# Design review: a nanobody against ClpS

The target is the Clp protease adapter protein ClpS from Shewanella sp.: MGKTGNIEHVEERVESELMPPSMYKVILNNDDYTPMDFVIEVLQIFFRKNEQEATDIMLTIHHQGKGICGIFPYGIAETKVIQVNQFARQNQHPLLCSLEKA

The starting nanobody (VHH) is: EVQLVESGGGLVQPGGSLRLSCAASGFTLKYNKMYWVRQAPGKGLEWVSEIDLLSGSTKYPQSVRGRFTISRDNAKNTLYLQMNSLRPEDTAVYYCAKNPGMGFRFGGNLEGLVRGQGTLVTVSS

The site on ClpS includes helical residues such as Met36, Asp37, Glu51, Leu59 and His62, and a loop running from Asn30 to Thr34. Numbering is sequential along each chain, not an antibody scheme, and all mutations are in the binder. Every structure and binding effect here comes from computation, not experiment.

## 1. Positions 27 and 30

When phenylalanine 27 to leucine and lysine 30 to glutamine are applied, predicted binding weakens. Neither the start nor this CDR1 variant can be placed reliably on ClpS, so contacts offer no explanation. The start remains the current lead.

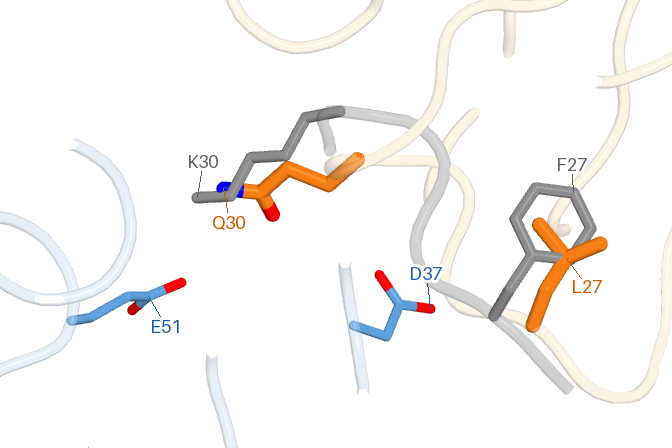
Lysine 30 to glutamine and phenylalanine 27 to leucine, with old side chains gray, new ones orange, and target Asp37 and Glu51 blue. The close-ups each come from a single predicted structure, whose polar contacts are dashed; the discussion ignores those that don't recur across predictions.

## 2. Position 33

As long as lysine 33 to phenylalanine is included, the binder is predicted to far outbind the current lead. A defined pose emerges, with this CDR1 ring against target Met36 and Leu59. Those hydrophobic side chains probably suit a nonpolar ring much better than a charged amine. This becomes the current lead.

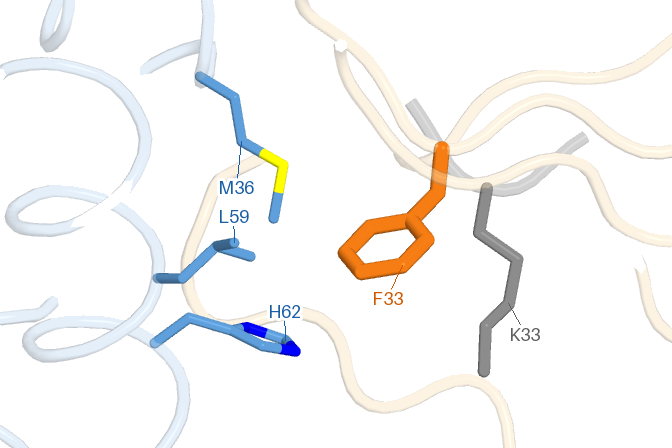
Lysine 33 to phenylalanine, with target Met36, Leu59 and His62.

## 3. Positions 52 and 105

For aspartate 52 to glutamate with arginine 105 to lysine, the model expects binding to rise. In CDR3, Lys105 rests against target His62, where arginine made a hydrogen bond to the backbone. Neither acid at CDR2 position 52 keeps a steady contact, so the source of the gain is unclear. Both mutations are carried forward.

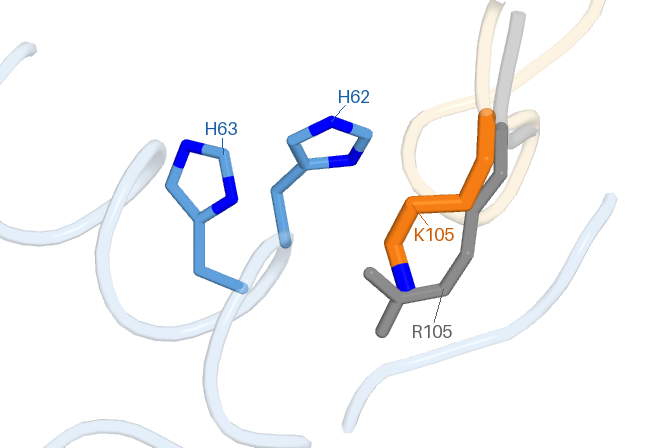
Arginine 105 to lysine, with target His62 and His63.

## 4. Positions 33 and 102

When phenylalanine 33 to tryptophan and methionine 102 to glutamine are applied, modelled binding weakens sharply. The pose becomes uncertain. In the current lead, CDR3's Met102 nestles among target Asn30, Met36, Val39 and Ile61. Polar glutamine may suit this largely hydrophobic pocket poorly, though the larger ring at binder position 33 could also be responsible.

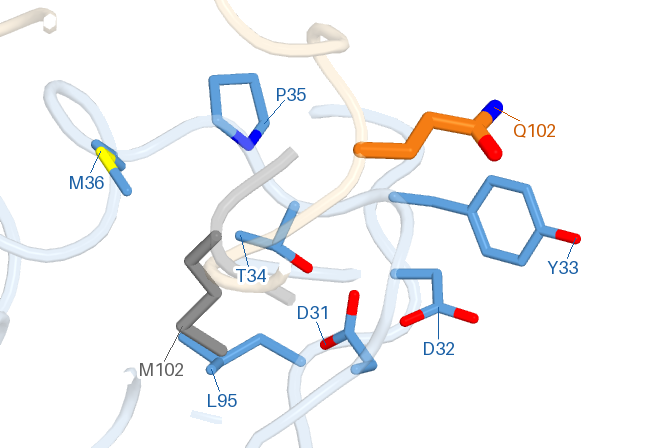
Methionine 102 to glutamine, laid onto the earlier pose, with target Asp31 through Met36 and Leu95.

## 5. Positions 103 and 107

With glycine 103 to leucine and glycine 107 to proline included, the binder is expected to underperform the current lead. Leu103 lies against the target loop and keeps the backbone bond to its Asp31, but loses the one to its Asn30. Binder Met102 trades target Met36 and Ile61 for Asp31 and Met58, suggesting a shift in its pocket. Pro107 makes no lasting contact but could reshape CDR3.

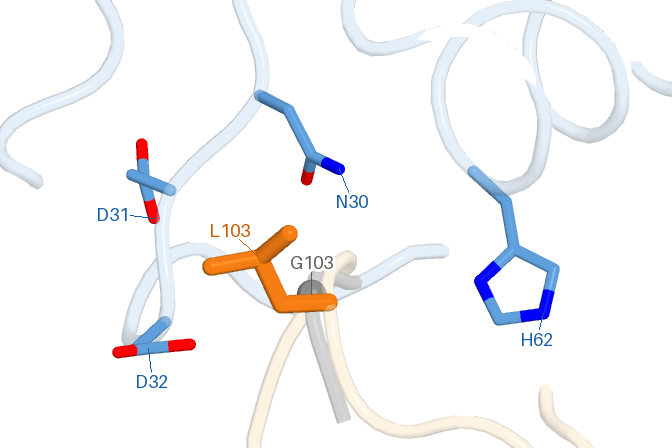
Glycine 103 to leucine, with target Asn30, Asp31, Asp32 and His62.

## 6. Positions 27 and 100

For phenylalanine 27 to leucine with proline 100 to arginine, the model expects binding to fall. Binder position 27 only grazes target Asp37 either way, while Arg100 leans on target Tyr33, which proline merely brushes. These contacts do not explain the decline.

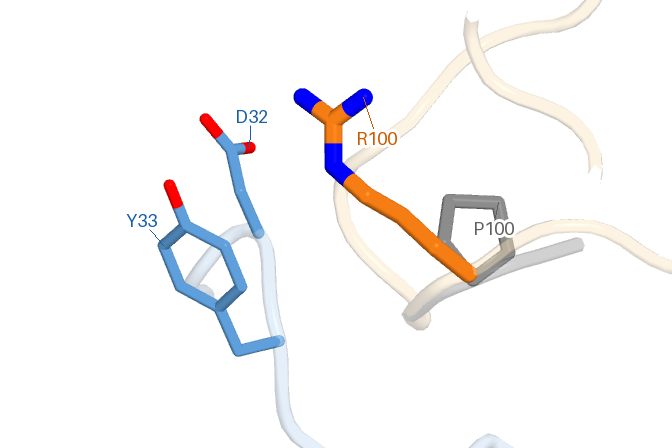
Proline 100 to arginine, with target Asp32 and Tyr33.

## 7. Positions 31 and 32

When tyrosine 31 to tryptophan and asparagine 32 to arginine are applied, predicted binding weakens greatly. Binder Tyr31 touches target Asp37, Ile40 and Glu51 and hydrogen bonds to the last; tryptophan keeps only Ile40. Arg32 replaces a hydrogen bond to target Asp37 with a salt bridge, but binder Thr28 loses its backbone bond to that acid, and binder Leu53 leaves target Thr55 and Met58. The new charge pair apparently cannot offset these losses.

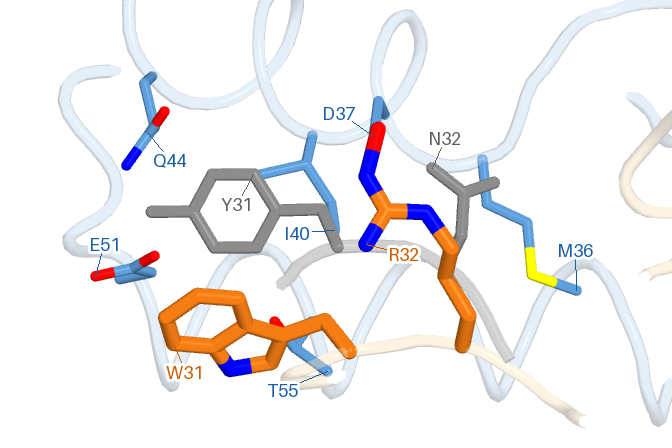
Tyrosine 31 to tryptophan and asparagine 32 to arginine, with target Asp37, Ile40 and Glu51.

## 8. Positions 101 and 102

As long as glycine 101 to asparagine and methionine 102 to alanine are included, the binder is predicted to fall far behind the current lead. No reliable pose remains. Alanine is probably too short to fill methionine's pocket, and asparagine may crowd target Asp32 through Pro35, which glycine just skims.

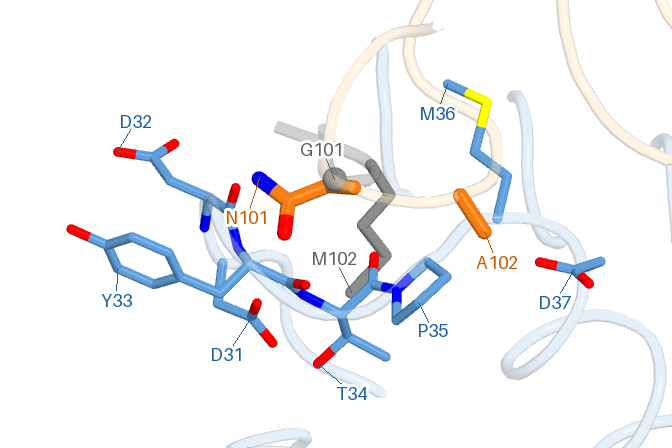
Methionine 102 to alanine and glycine 101 to asparagine, laid onto the earlier pose, with target Asp31 through Asp37.

## 9. Position 33

For phenylalanine 33 to tyrosine, the model expects binding to fall. The ring still meets target Met36 and Leu59, but binder Leu53 loses its contact with the latter. The only addition is a hydroxyl, which seems to fit this hydrophobic patch poorly.

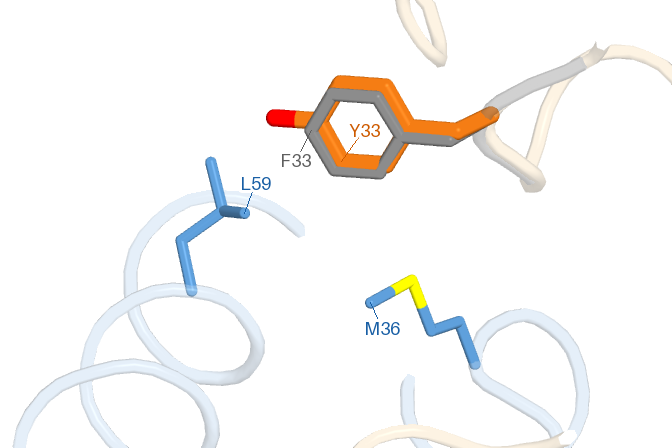
Phenylalanine 33 to tyrosine, with target Met36 and Leu59.

## 10. Positions 33 and 53

When phenylalanine 33 to tryptophan and leucine 53 to glycine are applied, computed binding weakens sharply. Tryptophan retains the ring's partners and adds target His62, but glycine gives up leucine's packing against target Thr55, Met58 and Leu59. Binder Leu54 also leaves target Glu51 and Gln52. Lost CDR2 packing is a plausible cause, though tryptophan may contribute.

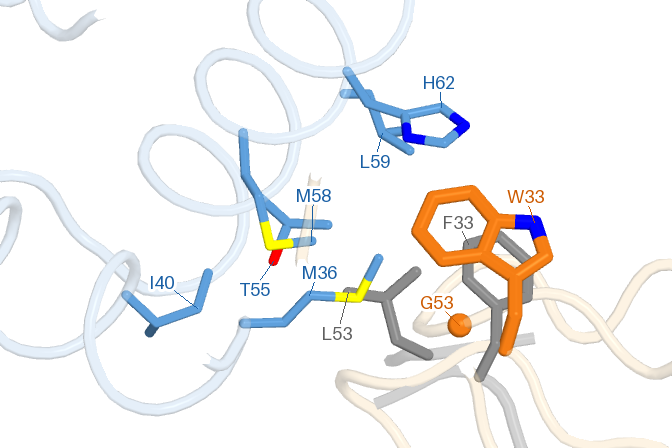
Phenylalanine 33 to tryptophan and leucine 53 to glycine, with target Met36, Thr55, Met58, Leu59 and His62.

## 11. Position 32

With asparagine 32 to lysine included, the binder is expected to trail the current lead by a wide margin. Asparagine hydrogen bonds to target Asp37; with lysine, the binder has no dependable placement. Taken with the arginine in design 7, this suggests that a short, well-placed donor matters more than an opposite charge.

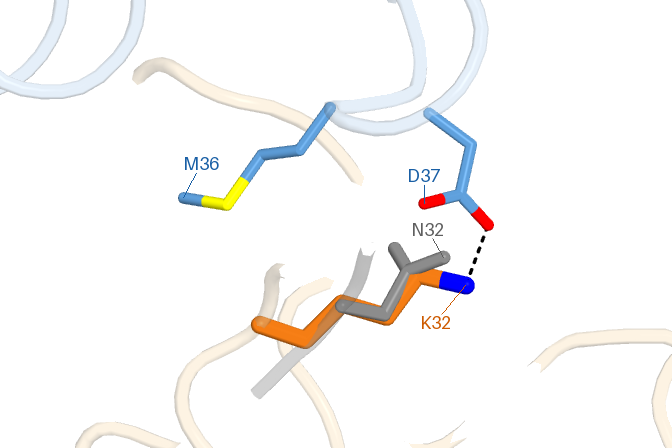
Asparagine 32 to lysine, with target Met36 and Asp37.

## 12. Positions 53 and 102

For leucine 53 to histidine with methionine 102 to arginine, the model expects binding to fall steeply. Two hydrophobic contact residues turn polar, and the pose is no longer well defined. Burying a charge in methionine's pocket is likely costly, but the two effects cannot be separated.

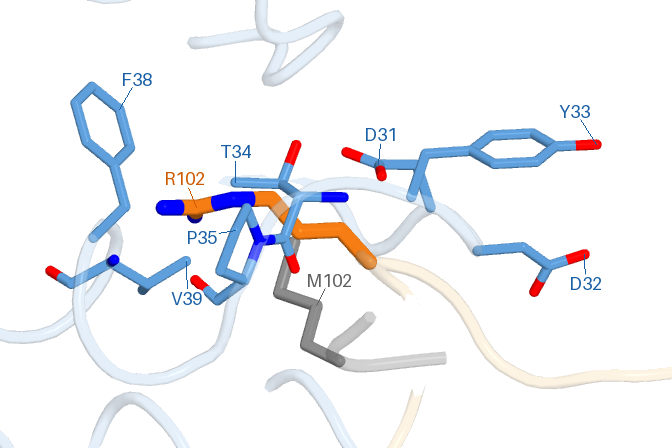
Methionine 102 to arginine, laid onto the earlier pose, with target Asp31 through Pro35, Phe38 and Val39.

## 13. Positions 105 and 106

When lysine 105 to arginine and phenylalanine 106 to histidine are applied, predicted binding stays about the same. Arg105 exchanges lysine's packing against target His62 for hydrogen bonds to the backbone of target His62 and His63, perhaps an even trade. Neither residue at binder position 106 engages ClpS steadily. The current lead stays.

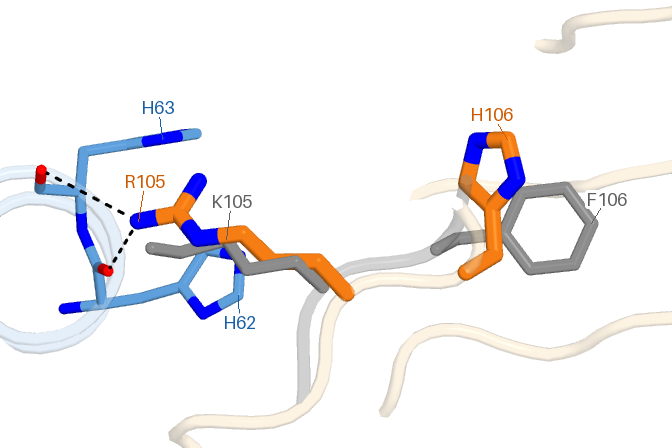
Lysine 105 to arginine and phenylalanine 106 to histidine, with target His62 and His63.

## 14. Positions 32 and 53

As long as asparagine 32 to phenylalanine and leucine 53 to isoleucine are included, the binder is predicted to greatly underperform the current lead. Phe32 lies against target Pro35 and Asp37, but its ring cannot donate a hydrogen bond, and binder Thr28 loses its bond to the acid too. Ile53 keeps target Met58 but swaps Thr55 and Leu59 for Met36, which binder Met102 no longer touches. Stripping the acid of its partners may explain part of the loss.

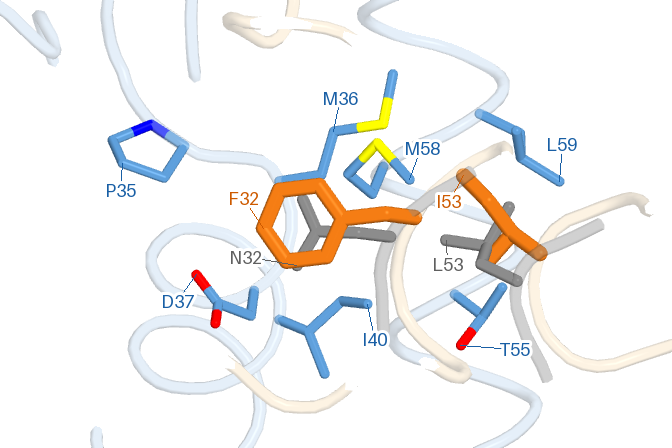
Leucine 53 to isoleucine and asparagine 32 to phenylalanine, with target Pro35, Met36, Asp37 and Met58.

## 15. Position 33

For phenylalanine 33 to serine, the model expects binding to fall sharply. Serine loses the ring's contacts with target Met36 and Leu59, and CDR2 sheds packing against target Glu51, Gln52 and Thr55. New hydrogen bonds from binder Thr28 and Gly101 do not compensate, pointing to a need for hydrophobic bulk here.

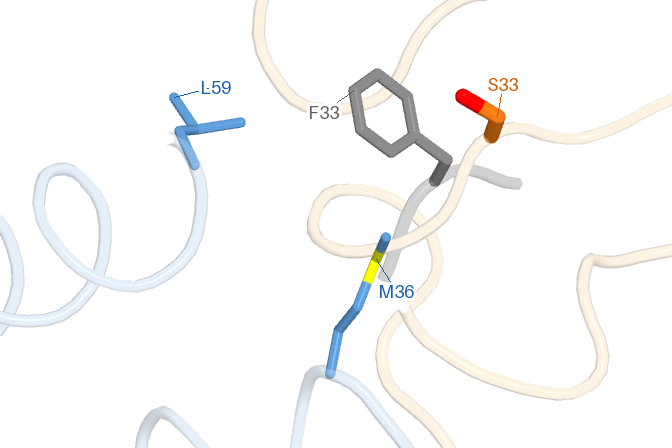
Phenylalanine 33 to serine, with target Met36 and Leu59.

## 16. Positions 54 and 106

When leucine 54 to tyrosine and phenylalanine 106 to isoleucine are applied, predicted binding strengthens. Tyr54 covers target Glu51, Gln52 and Thr55 as leucine does, and its hydroxyl-bearing ring may suit that polar surface better. Binder Phe33, Glu52 and Met102 gain target His62, Leu59 and Asp31, respectively, while binder Leu53 loses target Met58 and Gly103 its bond to target Asn30. Ile106 has no stable contact but could act indirectly. Both mutations join the current lead.

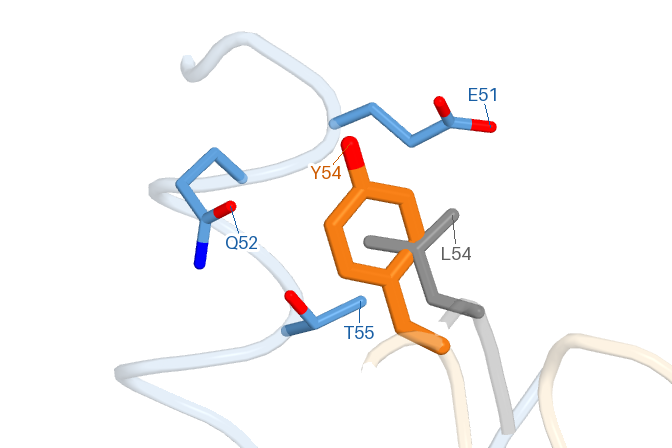
Leucine 54 to tyrosine, with target Glu51, Gln52 and Thr55.

## 17. Positions 32 and 54

With asparagine 32 to phenylalanine and tyrosine 54 to proline included, the binder is expected to lag far behind the current lead. Target Asp37 again loses its hydrogen bonds to binder positions 28 and 32. Pro54 touches target Thr55 and Leu59 but not Glu51 or Gln52, and binder Leu53 leaves target Met36 and Leu59. Hydrogen bonds gained with target His63 and Asn30 appear insufficient.

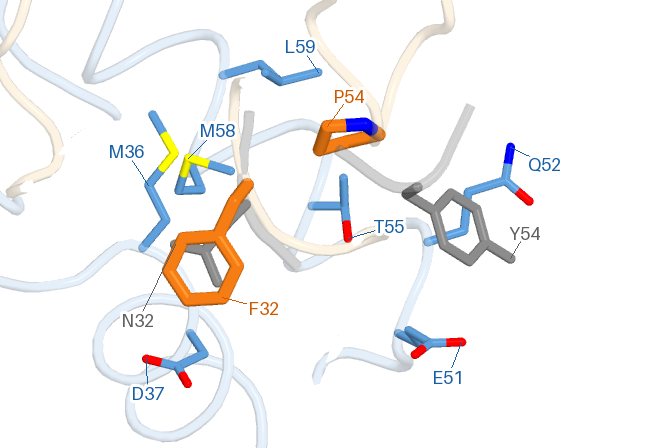
Tyrosine 54 to proline and asparagine 32 to phenylalanine, with target Asp37, Glu51, Gln52, Thr55 and Leu59.

## 18. Positions 31 and 103

For tyrosine 31 to threonine with glycine 103 to aspartate, the model expects binding to fall steeply. The binder cannot be placed with confidence. Threonine probably lacks tyrosine's reach across target Asp37, Ile40 and Glu51, and aspartate may be repelled by target Asp31, glycine's backbone partner.

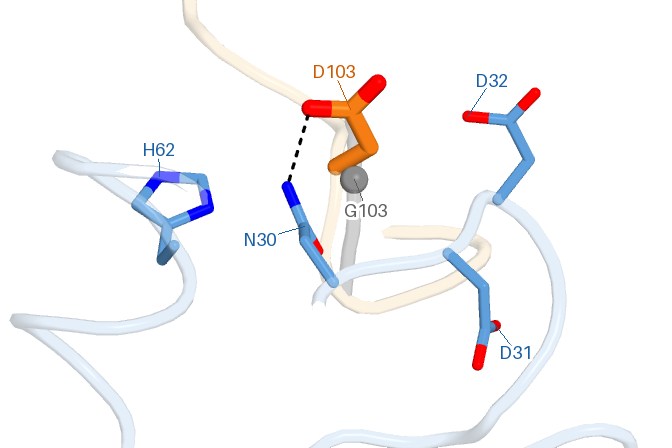
Glycine 103 to aspartate, with target Asn30, Asp31, Asp32 and His62.

## The final design and what ClpS favors

Design 16 is the best overall, with a confidently modelled interface and far better predicted binding than the start. It carries the new residues Phe33, Glu52, Tyr54, Lys105 and Ile106.

Its sequence is: EVQLVESGGGLVQPGGSLRLSCAASGFTLKYNFMYWVRQAPGKGLEWVSEIELYSGSTKYPQSVRGRFTISRDNAKNTLYLQMNSLRPEDTAVYYCAKNPGMGFKIGGNLEGLVRGQGTLVTVSS

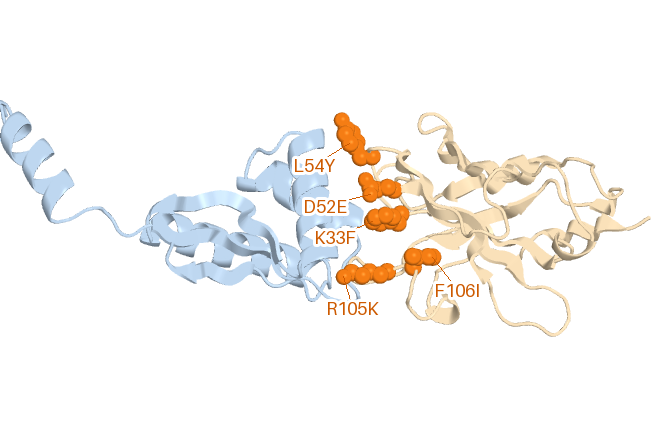
The final complex, with ClpS pale blue, the binder pale orange and side chains that differ from the start as orange spheres.

The predictions favor a hydrophobic center, with binder Phe33 and Leu53 against target Met36 and Leu59. Phenylalanine has the clearest support, outranking lysine, serine and tyrosine in single mutations. Binder Met102 fills the pocket by target Met36, Val39 and Met58, with backbone bonds to target Thr34 and His62. Every design replacing it or its flanking glycines fares worse, although each carries two mutations.

Around that center, the predictions favor well-fitted polar contacts. Binder Asn32 and the Thr28 backbone bond to target Asp37, while binder Tyr31 and Lys30 meet target Glu51 through a hydrogen bond and a salt bridge. Binder Tyr54 covers the polar helix surface, and either lysine or arginine at 105 seems to suit target His62. The predictions argue against long or bulky residues at binder position 32, even positively charged ones, and against shrinking the central hydrophobic side chains or making them polar.